Student: The target is the bacterial ribonuclease VapC: MILLDTCALVFDALAPERLSAEALRAIEEGEENGSLACCDISLWEIAMLVAKGRLDPGTDALSFLKLVLASRVIRPLPITPEIAEISANDALFAHHDPADRIIAATALHHGGPLVTCDQALQTVKGLKIIW

The starting minibinder is: QPLQVDGLSRKELRAAMAELRASFYANAGAKYREIAARKGRKFTPATIKRFIARILDDFDNKRAFQDDPLENFD

Predicted starting complex, target first:
């Protein structure tokens, strides 16, 4: 499983030139192997950005999200009780916002790498980062 | 305008995504032109390119969740 964070989803969909070569290779391999995932909270984050007018994809949030998921065959993963507990661990996530905690906890729980450009997550113990 | 995504082929999904990418860049350019006109500024290809880069950088820096900081761009 290869997990995409919210920024990776947006860049892959709308501005793929902003992906690193390593991130793009991982996304392409994950699509081929059927192993691409995201966290459910990234869907909410994107919907909020569209609703606030901060992201204008040329269509409504529901249509955009459906297209993002379908075009790369991305499976949205639920926030489970185990993931919620991991995300609350201040020893892992002292100063990260709630969405980052949940996304990183999802990657840790499933043991897969996280595609992210967020350098702050590089210090999270046990988290594999692709960028 | 809502899109019908269900039942599209892989080719149709790629084409739909390419159209949305074009719309994203066009809408960002139009938003910059509105801001520049309201503030009495000229716009050039270079200033439009910097504005689009700032929109994309705001996702990296979490500024996209703030009130629209692009109103103060330049």
């Amino acid at each position: 499983m290869i997990l995409l964070d919210t920024c990776a989803l947006v860049f892959d969909a709308l501005a793929p030139e902003r992906l690193s070569a390593e991130a793009l290779r991982a996304i392409e391999e994950g699509e081929e192997n059927g192993s691409l995932a995201c966290c459910d909270i990234s869907l909410w984050e994107i919907a909020m950005l569209v609703a606030k007018g901060r992201l204008d994809p040329g269509t409504d949030a529901l249509s955009f999200l459906k297209l993002v998921l379908a075009s790369r065959v991305i499976r949205p993963l639920p926030i489970t009780p185990e993931i919620a507990e991991i995300s609350a661990n201040d020893a892992l996530f002292a100063h990260h916002d709630p969405a980052d905690r949940i996304i990183a906890a999802t990657a840790l729980h499933h043991g897969g790498p996280l595609v992210t450009c967020d350098q702050a997550l590089q210090t999270v113990k046990g988290l594999k980062i692709i960028w | 305008q809502p899109l019908q995504v269900d039942g599209l082929s892989r080719k149709e999904l790629r084409a739909a995504m390419a159209e949305l990418r074009a719309s994203f860049y066009a809408n960002a350019g139009a938003k910059y032109r509105e801001i520049a006109a309201r503030k009495g500024r000229k716009f050039t290809p270079a200033t439009i390119k910097r504005f689009i880069a700032r929109i994309l950088d705001d996702f990296d820096n979490k500024r996209a969740f703030q009130d629209d900081p692009l109103e103060n761009f330049d």

Every structure and binding effect here is predicted, and none is measured.

The first mutant is R10E+L20P. Binder Arg10 forms a salt bridge with target Glu31, and binder Leu20 rests against target Thr59 and Leu67. What happens?

Tutor: Predicted affinity is much lower, and no reliable bound structure emerges. Glutamate probably repels Glu31, and proline may disrupt the binder's first helix. Either could be responsible.

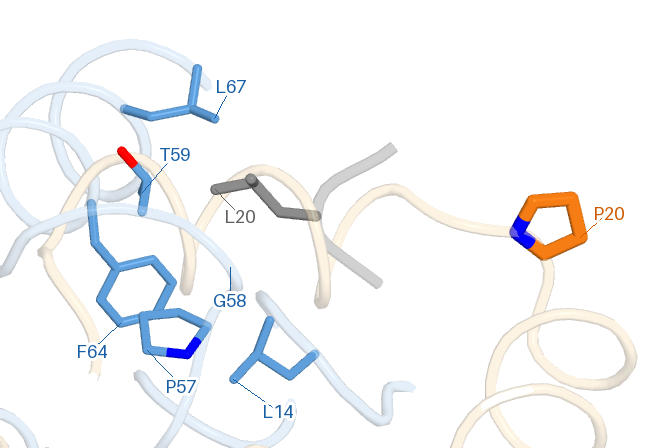
L20P, overlaid on the starting pose near target Thr59, Phe64 and Leu67, with the old side chain gray, the new one orange and target residues blue. Throughout, dashed lines are the polar contacts of just the one model drawn; the text goes by what most predictions agree on, which may be fewer bonds.

Student: What about M17Q+A53Q? Met17 sits against target Ala13, Leu67 and Val68, while Ala53, in the second helix, grazes target Arg18.

Tutor: Computed binding hardly changes, so the start remains the running best. Gln17 only brushes the target, while Gln53 hydrogen-bonds to Arg18, perhaps offsetting the lost packing.

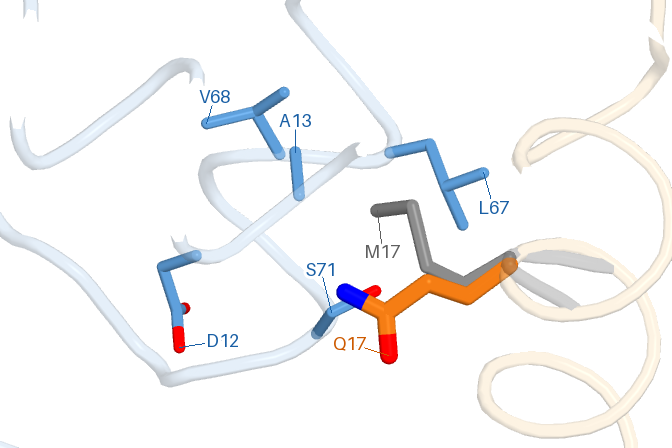
M17Q beside target Asp12, Ala13, Leu67, Val68 and Ser71.

Student: P2K+M17L changes that methionine again, along with Pro2, which lightly touches target Thr59, Asp60 and Ser63.

Tutor: Predicted affinity is about the same. Lys2 stays peripheral and Leu17 still meets target Ala13 and Leu67, so leucine seems an adequate hydrophobic substitute. Elsewhere, binder Arg14 gains a salt bridge to target Glu31, while binder Asn27 loses target Asp56.

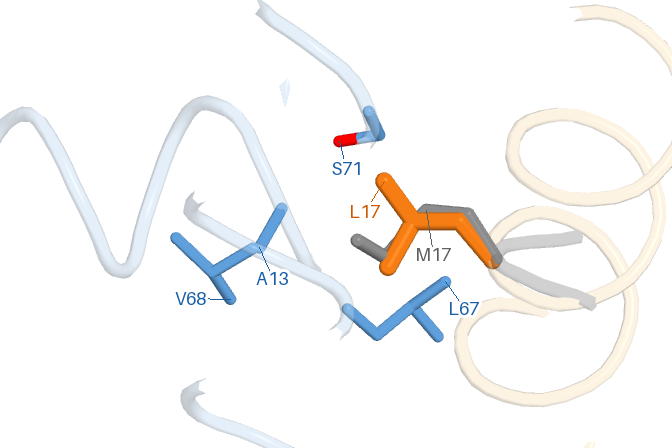
M17L with target Ala13, Leu67, Val68 and Ser71.

Student: And R21L+Q66F? Arg21 hydrogen-bonds to the backbone of target Asp12 and Ala13 and lies against Ala13, Leu14 and Pro16. The backbone of binder Gln66 bonds to target Arg54.

Tutor: The pair is predicted to weaken binding, and the binder's placement becomes uncertain. Leucine cannot supply arginine's side-chain hydrogen bonds, a plausible cause, though Q66F may contribute.

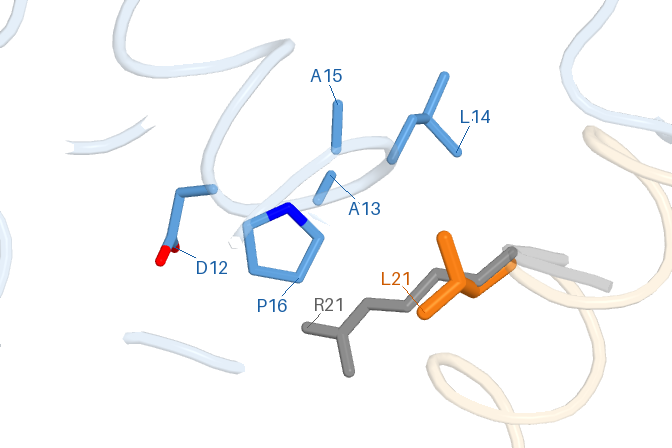
R21L beside the target stretch from Asp12 to Pro16.

Student: Q1T+V5D alters the binder's opening loop. The Gln1 backbone bonds to target Thr59, and Val5 leans on target Lys66 and Leu67.

Tutor: Computed binding goes down. Neither new residue holds a steady contact, binder Leu3 loses its hold on target Thr59 and its bond to Ser63, and binder Asp6 loses its salt bridge to Lys66. A charge in a hydrophobic spot may loosen the whole loop.

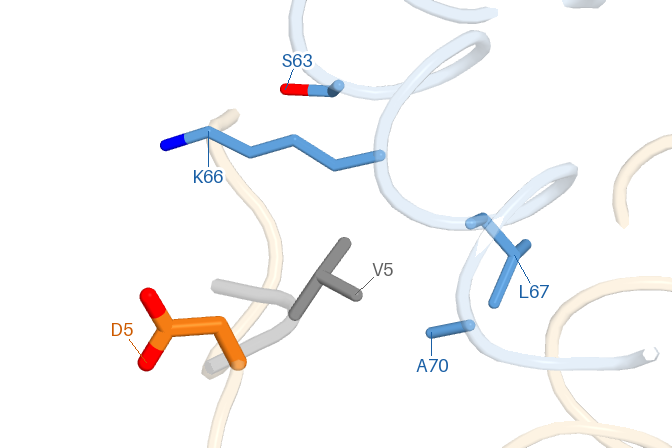
V5D near target Ser63, Lys66, Leu67 and Ala70.

Student: What does L20V do? That is the leucine touching target Thr59 and Leu67.

Tutor: Predicted affinity is much higher, and this mutant becomes the running best. Val20 nestles against target Pro57, Phe64 and Leu67, although binder Leu13 loses some packing. The shorter, branched side chain probably fits this hydrophobic patch better.

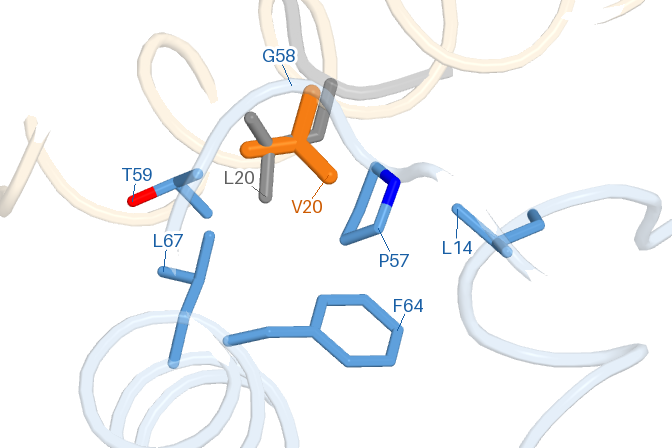
L20V among target Pro57, Thr59, Phe64 and Leu67.

Student: On that background, how does L3N+L56Q fare? Leu3 contacts target Thr59 and Ser63, and Leu56, in the second helix, contacts target Phe11, Ala15 and Arg18.

Tutor: Computed binding drops sharply, leaving no trustworthy picture of the complex. Polar amides probably cannot replace the leucines' hydrophobic packing, but the two effects cannot be separated.

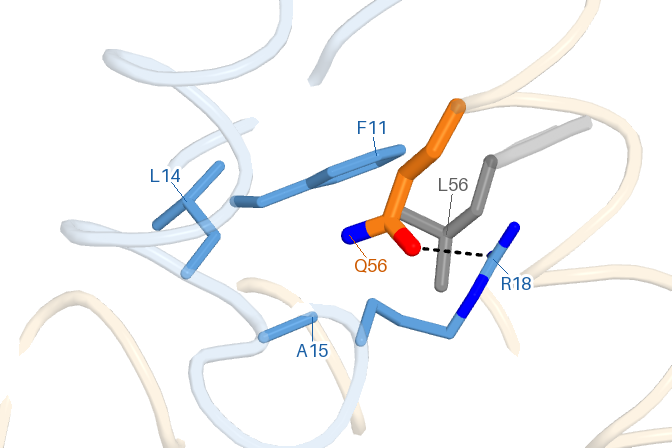
L56Q with target Phe11, Leu14, Ala15 and Arg18.

Student: M17F+L56Y puts aromatic rings in place of that same Leu56 and of Met17, which touches target Ala13, Leu67 and Val68.

Tutor: This is predicted to weaken binding greatly. Yet both rings keep the old partners, and Phe17 adds target Ser71, so those contacts don't explain it. Crowding is possible: binder Phe59 shifts away from target Leu55, and binder Lys31 approaches the like-charged target Arg54.

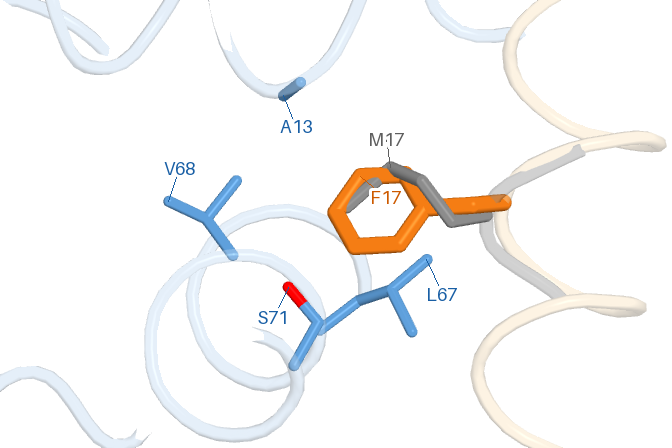
M17F against target Ala13, Leu67, Val68 and Ser71.

Student: What about R14K? Arg14, in the first helix, has no lasting contact with the target.

Tutor: Predicted affinity is essentially unchanged, and the mutation is not kept. Lys14 forms a salt bridge with target Glu31 and bonds to the backbone of target Ser71, but repulsion from nearby target Arg72 may cancel the benefit.

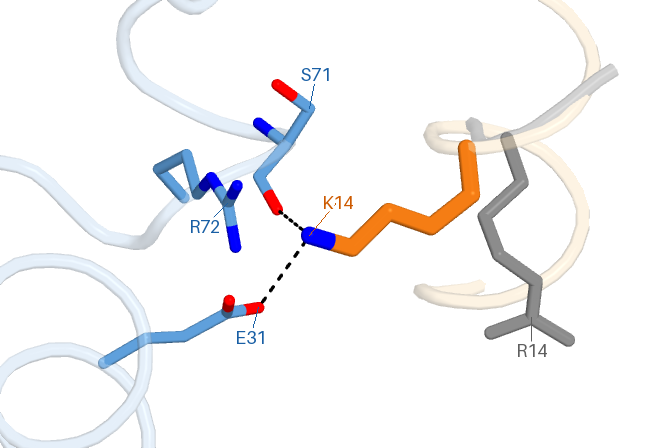
R14K near target Glu31, Ser71 and Arg72.

Student: And F24M+K31N, farther along that helix? Phe24 lies on target Leu14 and Leu55, and Lys31 bonds to the backbone of target Gly53.

Tutor: Predicted affinity is far lower, with no dependable bound arrangement. Flexible methionine may cover the two leucines less well than a flat ring does, though the change at Lys31 could also matter.

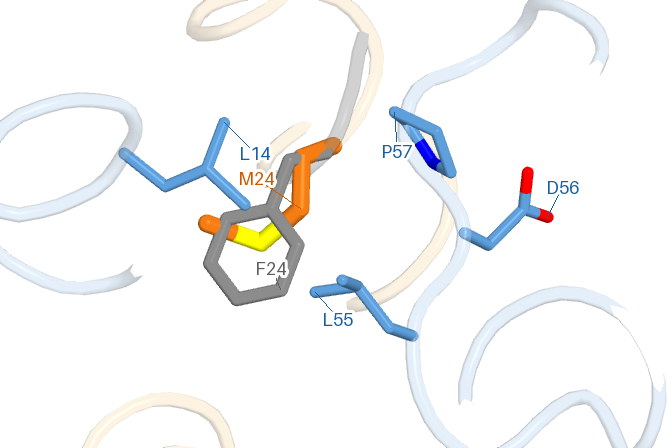
F24M beside target Leu14, Leu55, Asp56 and Pro57.

Student: F59I replaces a ring in the second helix that touches target Val10, Leu49 and Leu55.

Tutor: Computed binding goes up, so F59I joins L20V in the running best. Ile59 keeps only Leu49, but binder Asp60 now meets target Cys7, binder Lys62 pairs with target Asp97, and binder Leu13 regains target Ser71. A smaller side chain may let the binder settle more closely.

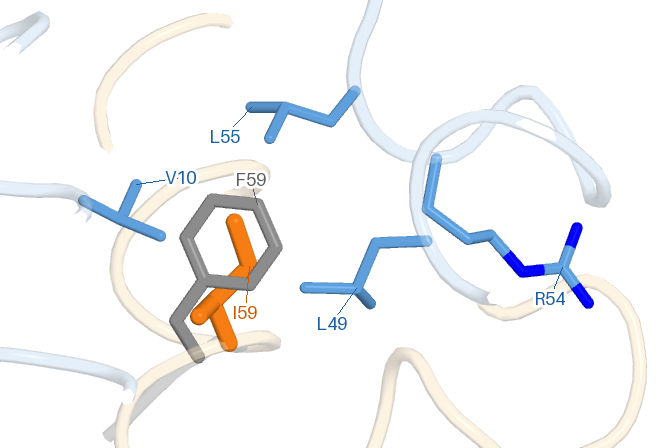
F59I with target Val10, Leu49, Arg54 and Leu55.

Student: P2K+P69D changes both ends of the binder. Pro2 skims target Thr59, Asp60 and Ser63, and Pro69 rests on target Arg54.

Tutor: Computed binding stays about level, and neither mutation is carried forward. Lys2 hardly engages the target and Asp69 has no stable partner, suggesting that neither proline is essential.

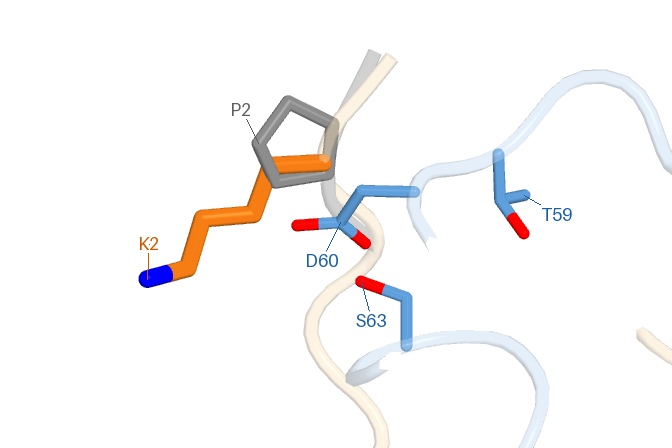
P2K near target Thr59, Asp60 and Ser63.

Student: How about D57Q+I59F? Asp57 makes a salt bridge with target Arg18, and Ile59 touches target Leu49.

Tutor: Predicted affinity is lower. Gln57 only grazes Arg18, which pairs with binder Asp60 instead, while Phe59 reaches target Thr6, Cys7, Val10 and Leu49. Undoing F59I probably accounts for some of the decline despite the ring's wider contacts. The share due to D57Q is unclear.

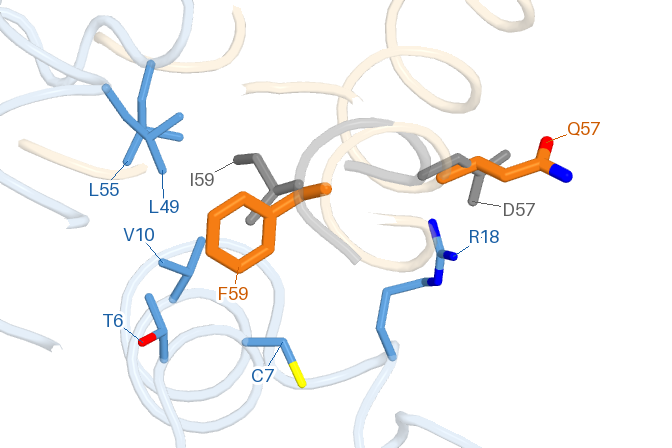
D57Q+I59F among target Thr6, Cys7, Val10, Arg18 and Leu49.

Student: A16L+D60E lengthens a side chain in each helix. Ala16 touches target Leu67, and binder Asp60 touches target Cys7.

Tutor: Together they are predicted to strengthen binding, and both enter the running best. Leu16 stays on Leu67, while Glu60 lies against target Cys7, Phe11 and Cys117 and forms a salt bridge with target Arg18. Binder Asp58 also pairs with target Arg54, and binder Phe65 gains packing against target Met48 and Lys52. Longer reach plausibly helps, but neither mutation can be credited alone.

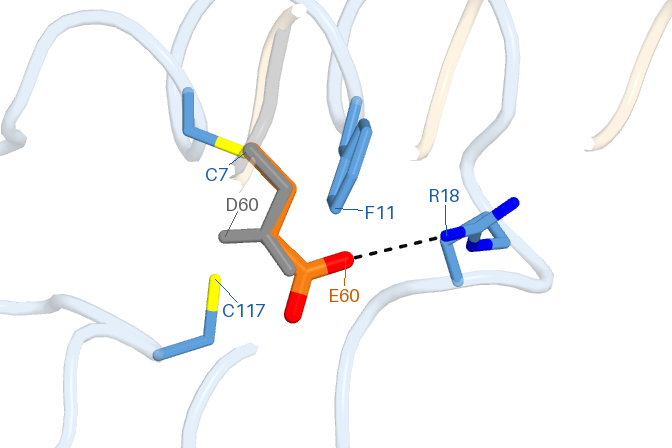
D60E with target Cys7, Phe11, Arg18 and Cys117.

Student: What does L13F do? Leu13, in the first helix, sits against target Ala70 and Ser71.

Tutor: It lowers predicted affinity. Phe13 keeps both partners and adds target Leu67, but the salt bridges from binder Asp6 to target Lys66 and from binder Asp58 to target Arg54 disappear. The bulky ring may nudge the binder out of position.

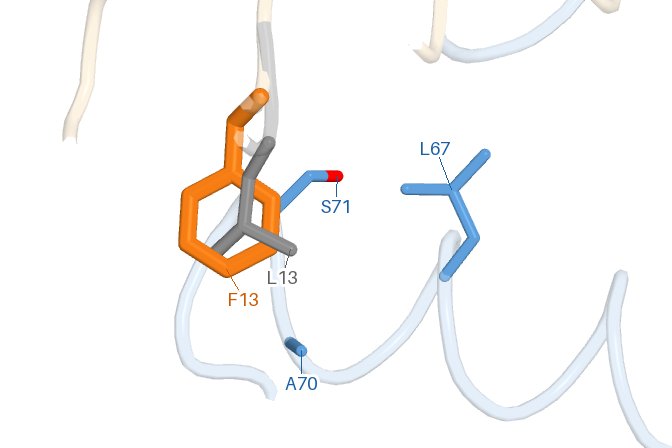
L13F beside target Leu67, Ala70 and Ser71.

Student: And R14K on this running best, where Arg14 still has no steady partner?

Tutor: Again, computed binding barely moves, so arginine stays. Lys14 makes the same bonds to target Glu31 and Ser71, probably offset by the positive charge of target Arg72.

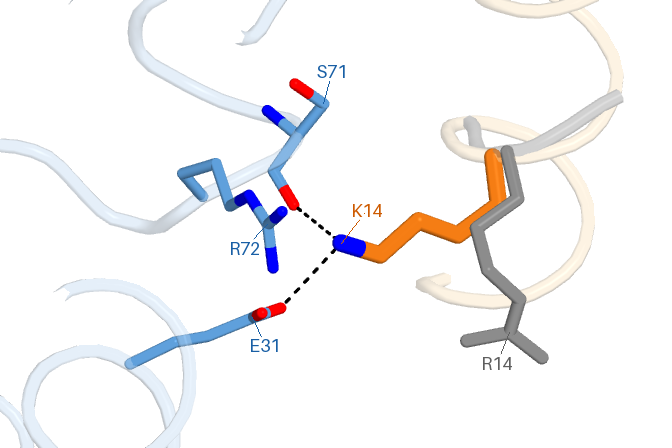
R14K alongside target Glu31, Ser71 and Arg72.

Student: A64K lies in the binder's tail, where Ala64 rests against target Arg54.

Tutor: Predicted affinity is similar, and alanine is retained. Lys64 bonds to Arg54 through its backbone, which needs no particular side chain. The tail seems merely to trade contacts, as binder Pro69 picks up Arg54 while Asp68 and Leu70 let go of it.

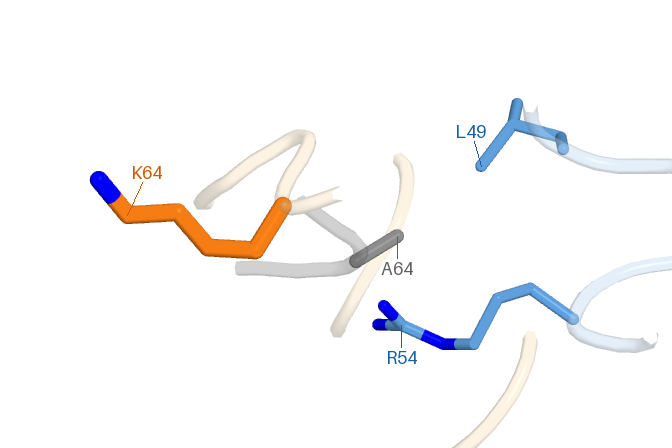
A64K near target Leu49 and Arg54.

Student: What about K31H? In the running best, Lys31 holds no consistent target contact.

Tutor: It is predicted to leave binding much as it is. His31 finds no partner either, so the position seems to contribute little here, although binder Phe65 loses its packing against target Met48 and Lys52.

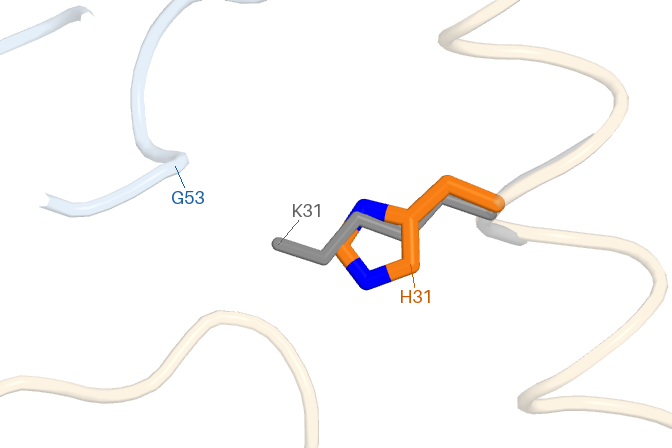
K31H near target Gly53.

Student: Which design ranks highest overall?

Tutor: The one carrying A16L+L20V+F59I+D60E, with a confidently modelled interface and much higher predicted affinity than the start: QPLQVDGLSRKELRALMAEVRASFYANAGAKYREIAARKGRKFTPATIKRFIARILDDIENKRAFQDDPLENFD

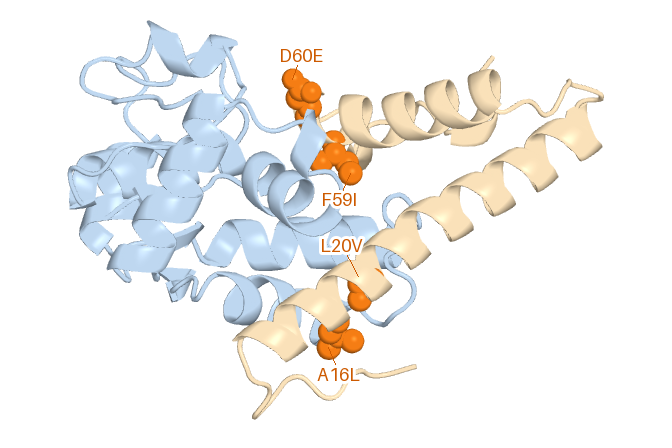
The whole final complex, with the target pale blue, the binder pale orange and side chains that differ from the start as orange spheres.

Student: So what does this target want from a binder?

Tutor: The predictions favor hydrophobic side chains sized to fit. The clearest cases are valine at binder position 20, against target Pro57, Phe64 and Leu67, and isoleucine at 59, against target Leu49. Each beats a larger residue, as does leucine at 13. Binder Leu16 and Glu60 are favored as a pair, the first on target Leu67 and the second reaching target Phe11 and Arg18.

Evidence from double mutants is less direct, but it supports keeping binder Leu3, Val5, Phe24 and Leu56 for hydrophobic packing, and Arg21 for hydrogen bonds to the target backbone. The binder's Arg10 and Asp57 may be worth keeping for their salt bridges. Positions 2, 14, 64 and 69 tolerate the substitutions tried, as does 17 with leucine or glutamine.

The predictions argue against proline within the first helix, polar residues at the hydrophobic anchors, and aromatic rings at 13, at 59, or at 17 and 56 together. Extra contacts alone do not ensure higher predicted affinity.